Mutating a minibinder against TsaE

Our target is TsaE from an Acidobacteriota bacterium, a protein that helps make the tRNA modification threonylcarbamoyladenosine. The site is an exposed beta-strand edge with its flanking loops and helices.

The target sequence: MRDHGKAGPVVREYVSRSPEDTLRIGAGIARNLELPGVVLLRGGLGMGKTTLTRGIARELGVRDPDEVSSPSYTLVHIYEGRCSVYHVDLYRLEGARDIYSIGIGDFIGCDGVTVVEWSERLSGGFPGAVEVDIEDRGGDARLLRVRVPRSGKRRRRGRRGADEIG

The starting minibinder, 73 residues long: SIKRVILGSNFNNMTKEEFEKLMEKYAKKDVPVILLAKDGKKVEIPAKELLKLFREGKRVEKNGVSIPIPPPR

The predicted pose of the binder on its target:
Amino acid sequence: MRDHGKAGPVVREYVSRSPEDTLRIGAGIARNLELPGVVLLRGGLGMGKTTLTRGIARELGVRDPDEVSSPSYTLVHIYEGRCSVYHVDLYRLEGARDIYSIGIGDFIGCDGVTVVEWSERLSGGFPGAVEVDIEDRGGDARLLRVRVPRSGKRRRRGRRGADEIG
Amino acid sequence: SIKRVILGSNFNNMTKEEFEKLMEKYAKKDVPVILLAKDGKKVEIPAKELLKLFREGKRVEKNGVSIPIPPPR
């Protein structure tokens, strides 16, 4: 008898060979997000984090997604699609700090989707976040490892397993 | 297509010139700027007004909140 899966995160791997592939992977991530959603991106400079964010934003209905750019010196850019999209860039964050100590905790995990570039600079975790690691595979190839935390369903339905009288 | 931006209190390694260029960019696009105070209070201000206060060496004074504009050095 084989051991069945445990309650650990679901991990999917994708290979991107072009910006179009990265956009498509981003759209796929967005389609599977539970709202409010948080996506934490890790990867070196030029690995496609902003392109992935564009794919997410486009899937969420942000107009002119090609104008999605890294916030750089600005901590957060906020876009509107079907929901708010918060694009956070921690590249210039000094030291290992948690997201709440820098005063943006009210924006993380609120309605909509938050995408955090350079999330390895955070000192604390964010429960329920989708985590994406982007690794160089030579040439134009990138490996994207997407970790989706296993959500406990809405809650046990033991008392609600009975038919509801409408 | 940027609707609003947030400036944190703890990322202020910008030079004066970099700050001015950034605020001019946002002012041209009529992008509001949210400033975060350490006590968690937020102040939203047009980038054009923020730039004016910065050049005058003033703080943002709004709704009982006073926030310095030049990044700490």

Nothing here has been measured: the structures and all effects on binding are a model's predictions.

The binder's first strand pairs, backbone to backbone, with target Leu75, Val76 and Ile78. Along it, binder Ile2 rests on target His77 and Tyr79, and binder Ile6 on target Val76, Ile78 and Phe107. From the binder's second helix, Glu18 hydrogen-bonds to target Tyr73, and Tyr26 to target Thr74 and His77. Every mutation is in the binder, and each mutant is made from and compared with the parent, the best design so far.

1. Asn10Glu comes out ahead in the prediction and becomes the parent. In the first helix, the asparagine only grazes target Arg97 and Ser101. The glutamate finds no lasting partner, and binder Asn13 loses its hydrogen bond to target Glu94, so the contacts don't explain the gain.

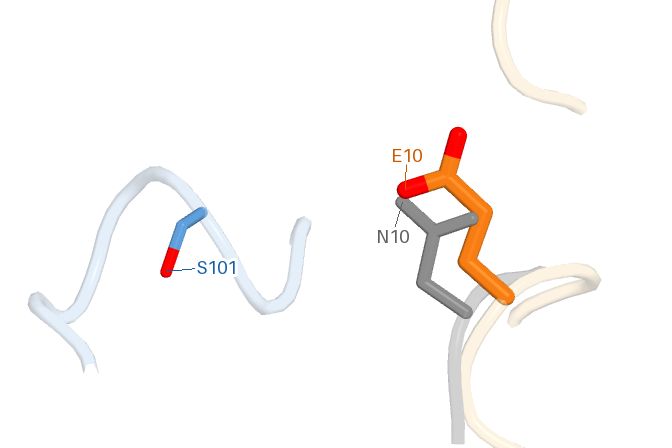
Asn10Glu near target Ser101, with the old binder laid onto the new pose, the old side chain gray, the new orange and the target blue. Here and below, any dashes link polar atoms that lie close in one sampled model; the description keeps to bonds found in a majority of the models.

2. Asn12Lys with Leu36Ile underperforms in silico, and we keep neither. Position 12, in the first helix, engages the target in neither form. On the second strand, Leu36 brushes target Gly103, and isoleucine adds a faint touch of target Ile102. Neither offers an obvious cause.

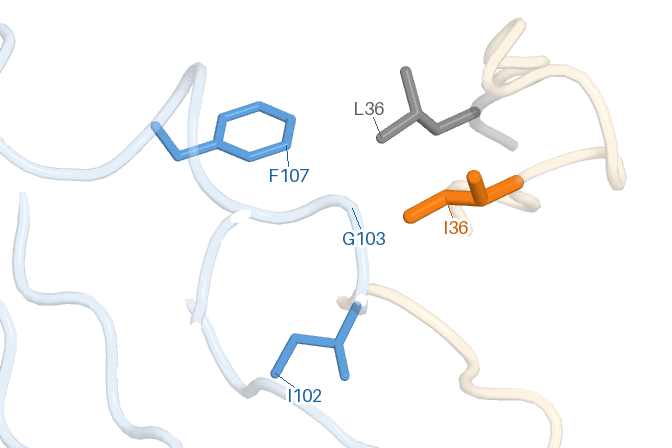
Leu36Ile beside target Ile102, Gly103 and Phe107.

3. With Val5Leu, Ile6Asn and Met14Ile, predicted binding is far weaker, and the model cannot place the binder reliably. In the parent, which stays, Val5 meets target His77 and the loop residue Met14 meets target Tyr73. Putting polar asparagine where Ile6 lies against target Val76, Ile78 and Phe107 may be costly, though it isn't tested alone.

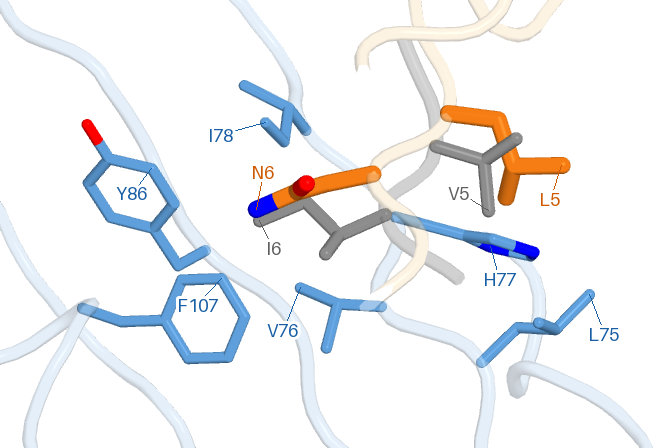
Ile6Asn and Val5Leu with target Val76, His77, Ile78 and Phe107.

4. Ile6Tyr plus Tyr26Val comes out far behind in the prediction and is dropped. No dependable pose remains. Tyrosine may crowd the hydrophobic patch that Ile6 occupies, while valine cannot supply Tyr26's hydrogen bond to target His77.

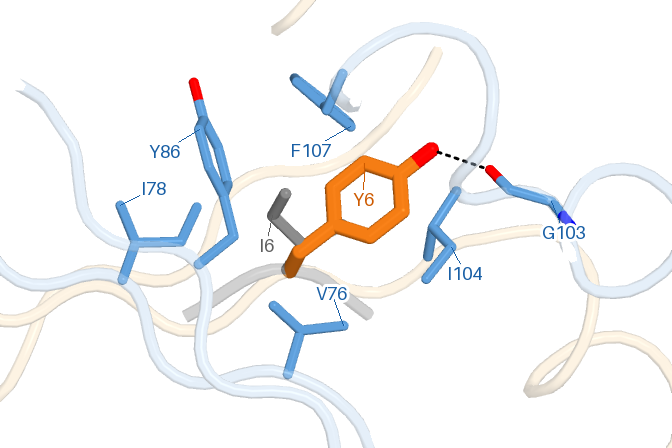
Ile6Tyr among target Val76, Ile78, Ile104 and Phe107.

5. Ile2Phe with Arg4Glu is much less likely to bind, by the model, so the parent stands. Ile2 normally lies on target His77 and Tyr79, and Arg4 pairs with target Ile78. Added bulk or reversed charge could disturb this strand, but the mutant's placement is too uncertain to tell.

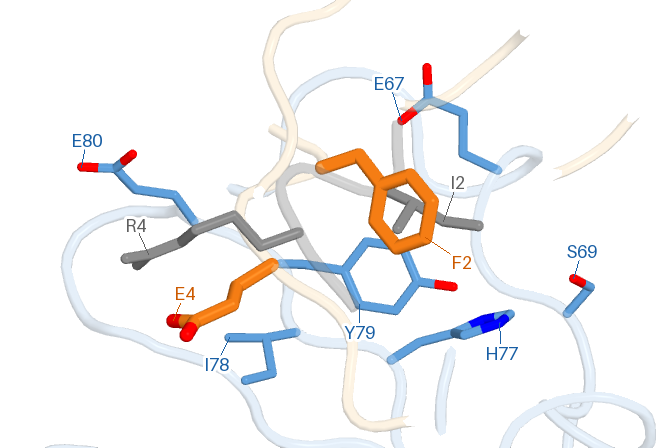
Ile2Phe and Arg4Glu opposite target His77, Ile78, Tyr79 and Glu80.

6. Ser1His, Glu18Phe and Leu36Phe are together predicted to impair binding severely, and are discarded. The parent's Ser1 makes a backbone hydrogen bond with target Arg63, its Glu18 bonds to target Tyr73, and its Leu36 skims target Gly103. Phenylalanine cannot keep that tyrosine bond, but without a credible pose we cannot assign blame.

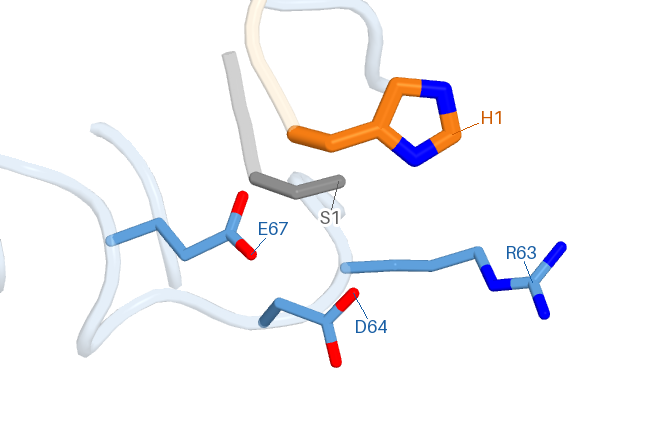
Ser1His near target Arg63, Asp64 and Glu67.

7. Arg4Gln with Leu22Trp gives weaker predicted binding and is set aside. Glutamine preserves arginine's pairing and packing with target Ile78. In the second helix, tryptophan trades leucine's glancing contacts with target Tyr73 and Leu75 for firmer ones with target Ser72 and Tyr73. The loss has no visible cause, and closer packing evidently guarantees nothing.

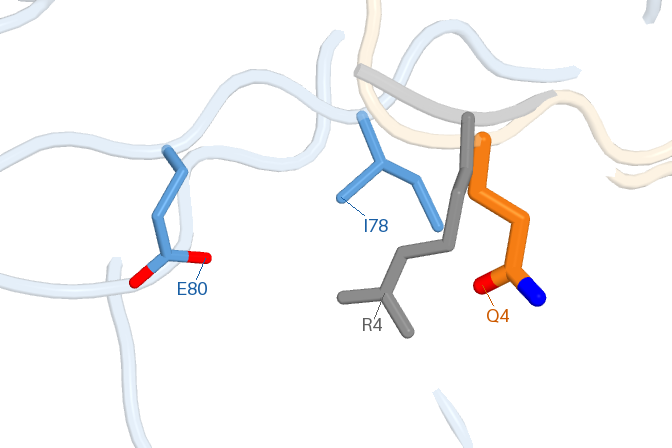
Arg4Gln beside target Ile78 and Glu80.

8. Arg4Met with Ser9Pro outperforms the parent in silico, and both carry forward. Methionine retains the backbone bond and packing with target Ile78. In the first helix, proline reaches target Leu93, where serine had no regular partner. That hydrophobic contact may help, but the two mutations share the credit.

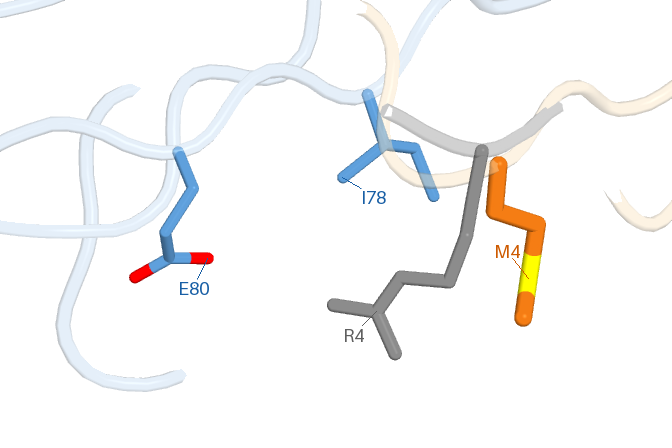
Arg4Met beside target Ile78 and Glu80.

9. Lys3Asp, Ile6Tyr and Glu18Phe fall far behind in the prediction, leaving no trustworthy pose, and none is kept. Lys3 forms a salt bridge with target Glu80, which aspartate would probably repel. The others again threaten Ile6's fit against target Val76 and Phe107 and Glu18's bond to target Tyr73.

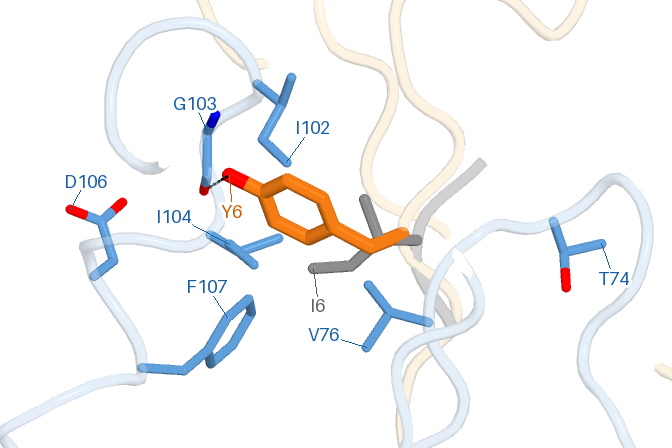
Ile6Tyr with target Val76, Ile102, Ile104 and Phe107.

10. Pro71Leu leaves predicted binding essentially unchanged, so the parent stays. Neither residue at this loop position makes lasting contact with the target, which fits the result.

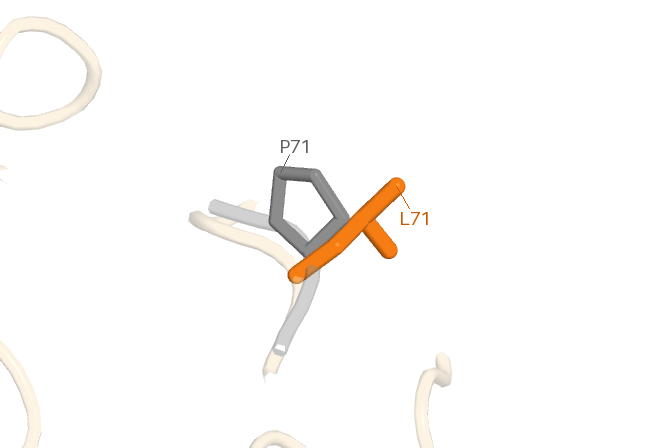
Pro71Leu, with no target residue close enough to draw.

11. Ile2Leu, Ile34Val and Pro71Leu are jointly predicted to improve binding, giving a new parent. Leu2 stays on target His77 and Tyr79 but loses a backbone bond to target Glu67, and second-strand Val34 lets go of target Phe107. Target Glu80 gains a backbone bond with binder Ser1 and loses its salt bridge with binder Lys3. Longer strand pairing may outweigh the losses, though no single mutation can claim it.

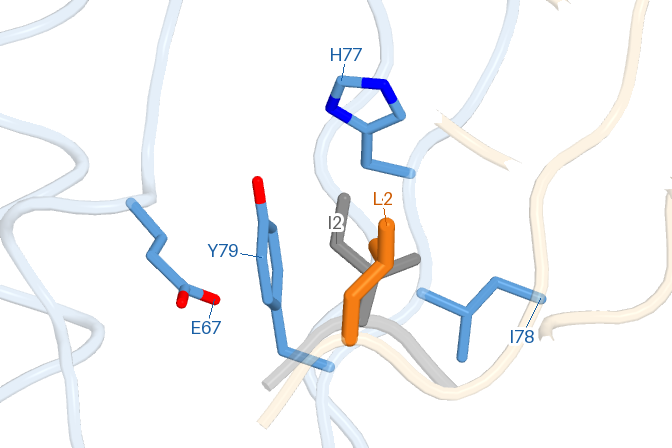
Ile2Leu with target Glu67, His77, Ile78 and Tyr79.

12. Leu36Ile alone comes out about level in the prediction and isn't adopted. Faint contacts with target Leu75 and Ile102 become faint contacts with target Ile102, Gly103 and Ile104. This hints that Asn12Lys was the liability in mutant 2, although the parent has since changed.

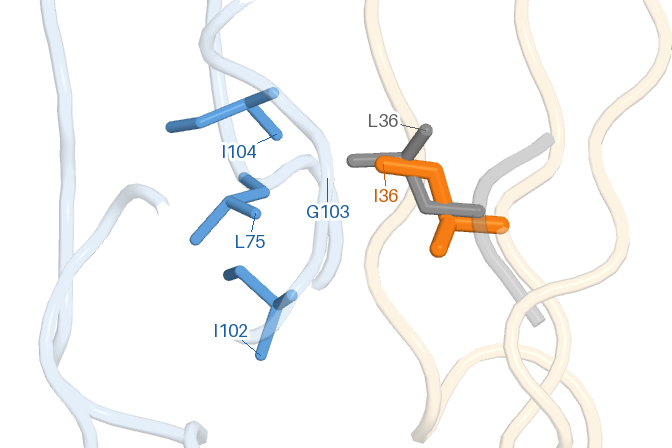
Leu36Ile near target Leu75, Ile102, Gly103 and Ile104.

13. Leu53Asp with Pro70Ile is more likely to bind, by the model, and takes over as parent. These positions, in the third helix and a loop, have no persistent target contact before or after. Binder Lys3 regains its salt bridge with target Glu80, so any benefit is presumably indirect.

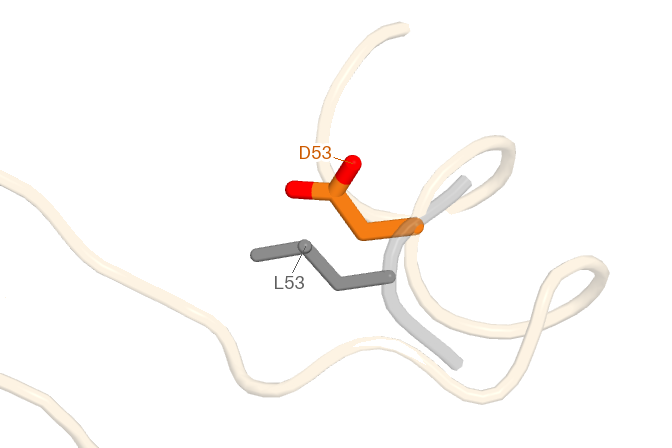
Leu53Asp, with no target residue within drawing range.

14. Glu10Tyr underperforms in silico, so glutamate stays. By now Glu10 lies against target Arg92 and Leu93 and hydrogen-bonds to the backbone of target Glu94. Tyrosine keeps only the Leu93 contact, while binder Glu18 settles against target Tyr73. A carboxylate probably suits this loop, accepting a backbone hydrogen bond next to a positive arginine.

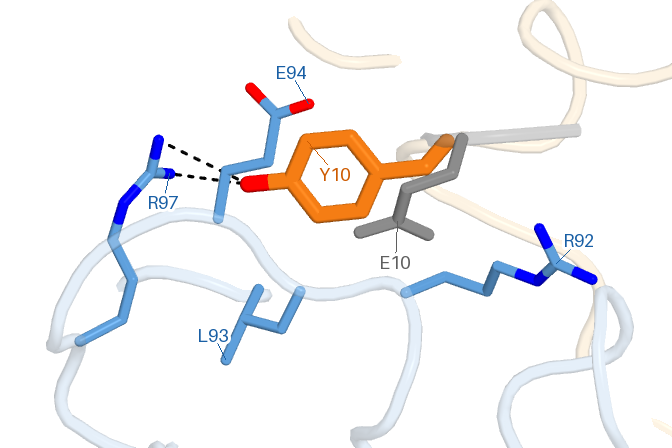
Glu10Tyr with target Arg92, Leu93, Glu94 and Arg97.

15. For Met4Leu with Glu18Gln, predicted binding is much weaker, and we drop both. Gln18 bonds to target Tyr73, which glutamate only grazed, but the pose shifts. Position 4 leaves target Ile78 for Leu75, and binder Val5 leaves target Thr74 for Val76 and Phe107. Binder Ser1 and Lys3 lose their bonds to target Glu80. The strand appears to have slipped out of register.

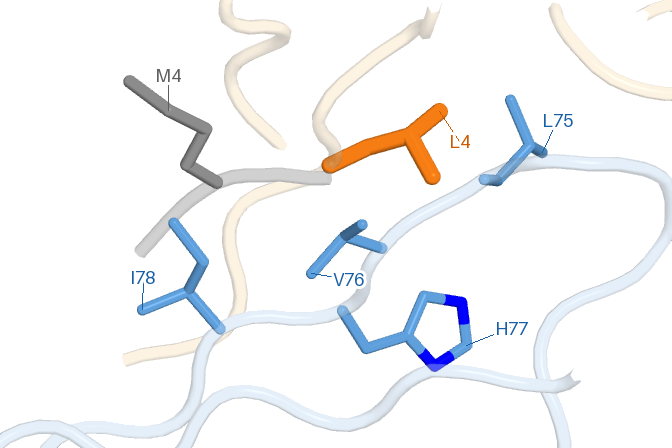
Met4Leu along target Leu75, Val76, His77 and Ile78.

16. Leu7Phe with Glu10Asp underperforms badly in silico, and the parent holds. At first-strand position 7, light contact with target Tyr73 and Leu75 gives way to packing against target Thr74. Asp10 merely brushes target Arg92, losing glutamate's hold on target Leu93 and Glu94. The charge is unchanged, so reach may matter, though Phe7 could also contribute.

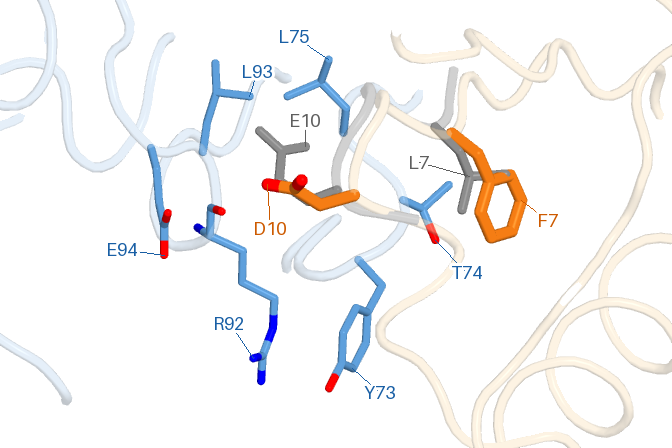
Glu10Asp and Leu7Phe with target Thr74, Arg92, Leu93 and Glu94.

17. Ser1Trp with Leu2Met is predicted to impair binding greatly and goes no further. Trp1 keeps the backbone bond to target Glu80 and adds packing there, while Met2 still covers target His77 and Tyr79. Binder Lys3 even gains a bond to target Ser84, and binder Ile6 a contact with target Ile78. These contacts leave the drop unexplained.

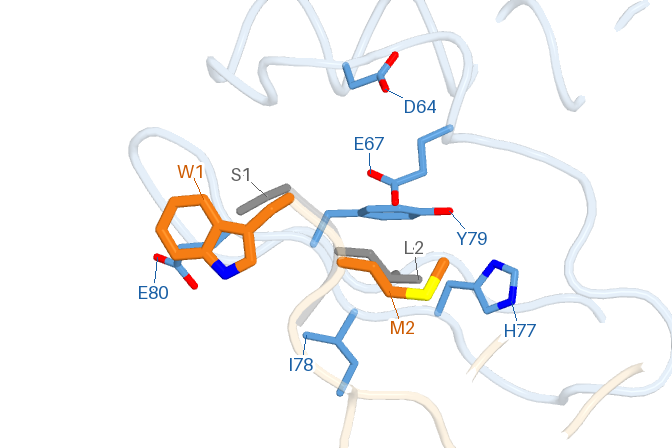
Ser1Trp and Leu2Met near target Glu67, His77, Tyr79 and Glu80.

18. Glu10Arg, Glu18Phe and Leu22Val come out far behind in the prediction and aren't retained. Phe18 sits more firmly on target Tyr73 than glutamate did, while Val22 keeps only leucine's faint touch of target Thr74. Arg10 loses the backbone bond to target Glu94 and hardly reaches target Arg92, whose like charge may repel it.

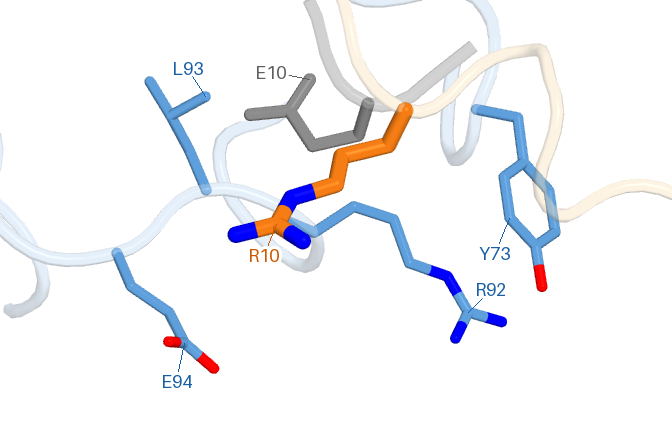
Glu10Arg with target Tyr73, Arg92, Leu93 and Glu94.

19. Met14His with Tyr26Arg is far less likely to bind, by the model, so the parent remains. Target Tyr73 keeps its contact with position 14, gains a backbone bond from the histidine and picks up packing from binder Glu18. However, Arg26 retains only the bond to target His77, giving up the ring's packing and the bond to target Thr74. Binder Glu10 also loses its bond to target Glu94. These losses plausibly outweigh the gains.

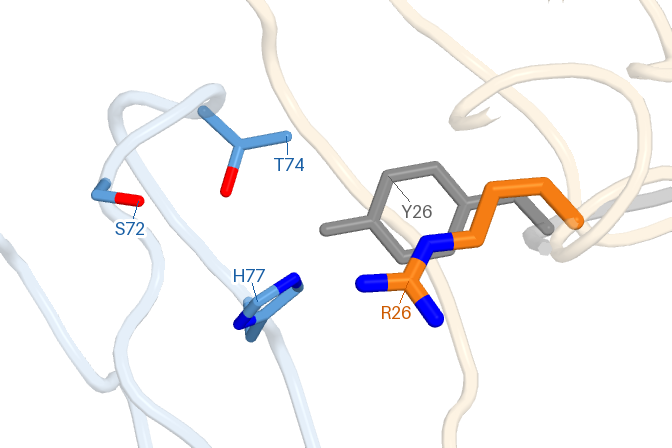
Tyr26Arg beside target Ser72, Thr74 and His77.

The best design is mutant 13, with far stronger predicted binding than the start. It carries Ile2Leu, Arg4Met, Ser9Pro, Asn10Glu, Ile34Val, Leu53Asp, Pro70Ile and Pro71Leu.

Its sequence: SLKMVILGPEFNNMTKEEFEKLMEKYAKKDVPVVLLAKDGKKVEIPAKELLKDFREGKRVEKNGVSIPIILPR

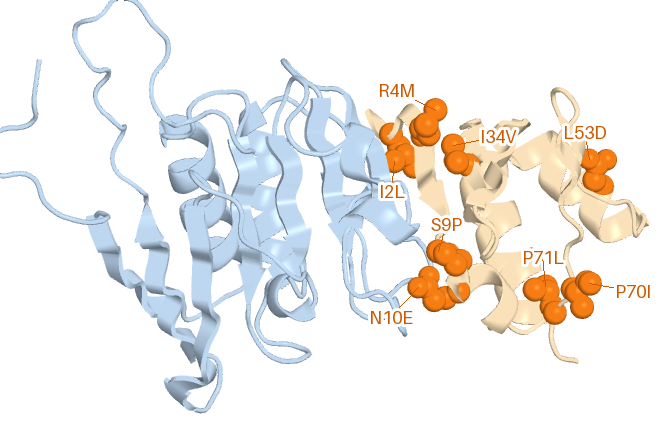
The final complex, with the target pale blue, the binder pale orange and side chains that differ from the start as orange spheres.

So what does TsaE want? The predictions favor a binder strand, residues 1 to 6, paired in register with target Leu75 through Glu80. Along it, they favor leucine at 2 against target His77 and Tyr79, lysine at 3 for target Glu80, methionine at 4 on target Ile78, valine at 5 by target Thr74 and His77, and isoleucine at 6 against target Val76 and Phe107.

Around that strand, the favored design offers Glu10 to the target loop from Arg92 to Glu94, Met14 to target Tyr73, Tyr26 to target Thr74 and His77, and Lys29, never varied, for a salt bridge with target Glu67.

The predictions disfavor replacing binder Glu10 or Tyr26, putting aromatics at binder positions 1, 2 or 18, acids at 3 or 4, or a polar or bulky residue at 6. Of these warnings, only tyrosine at 10 rests on a lone mutation; the rest are inferred from combinations.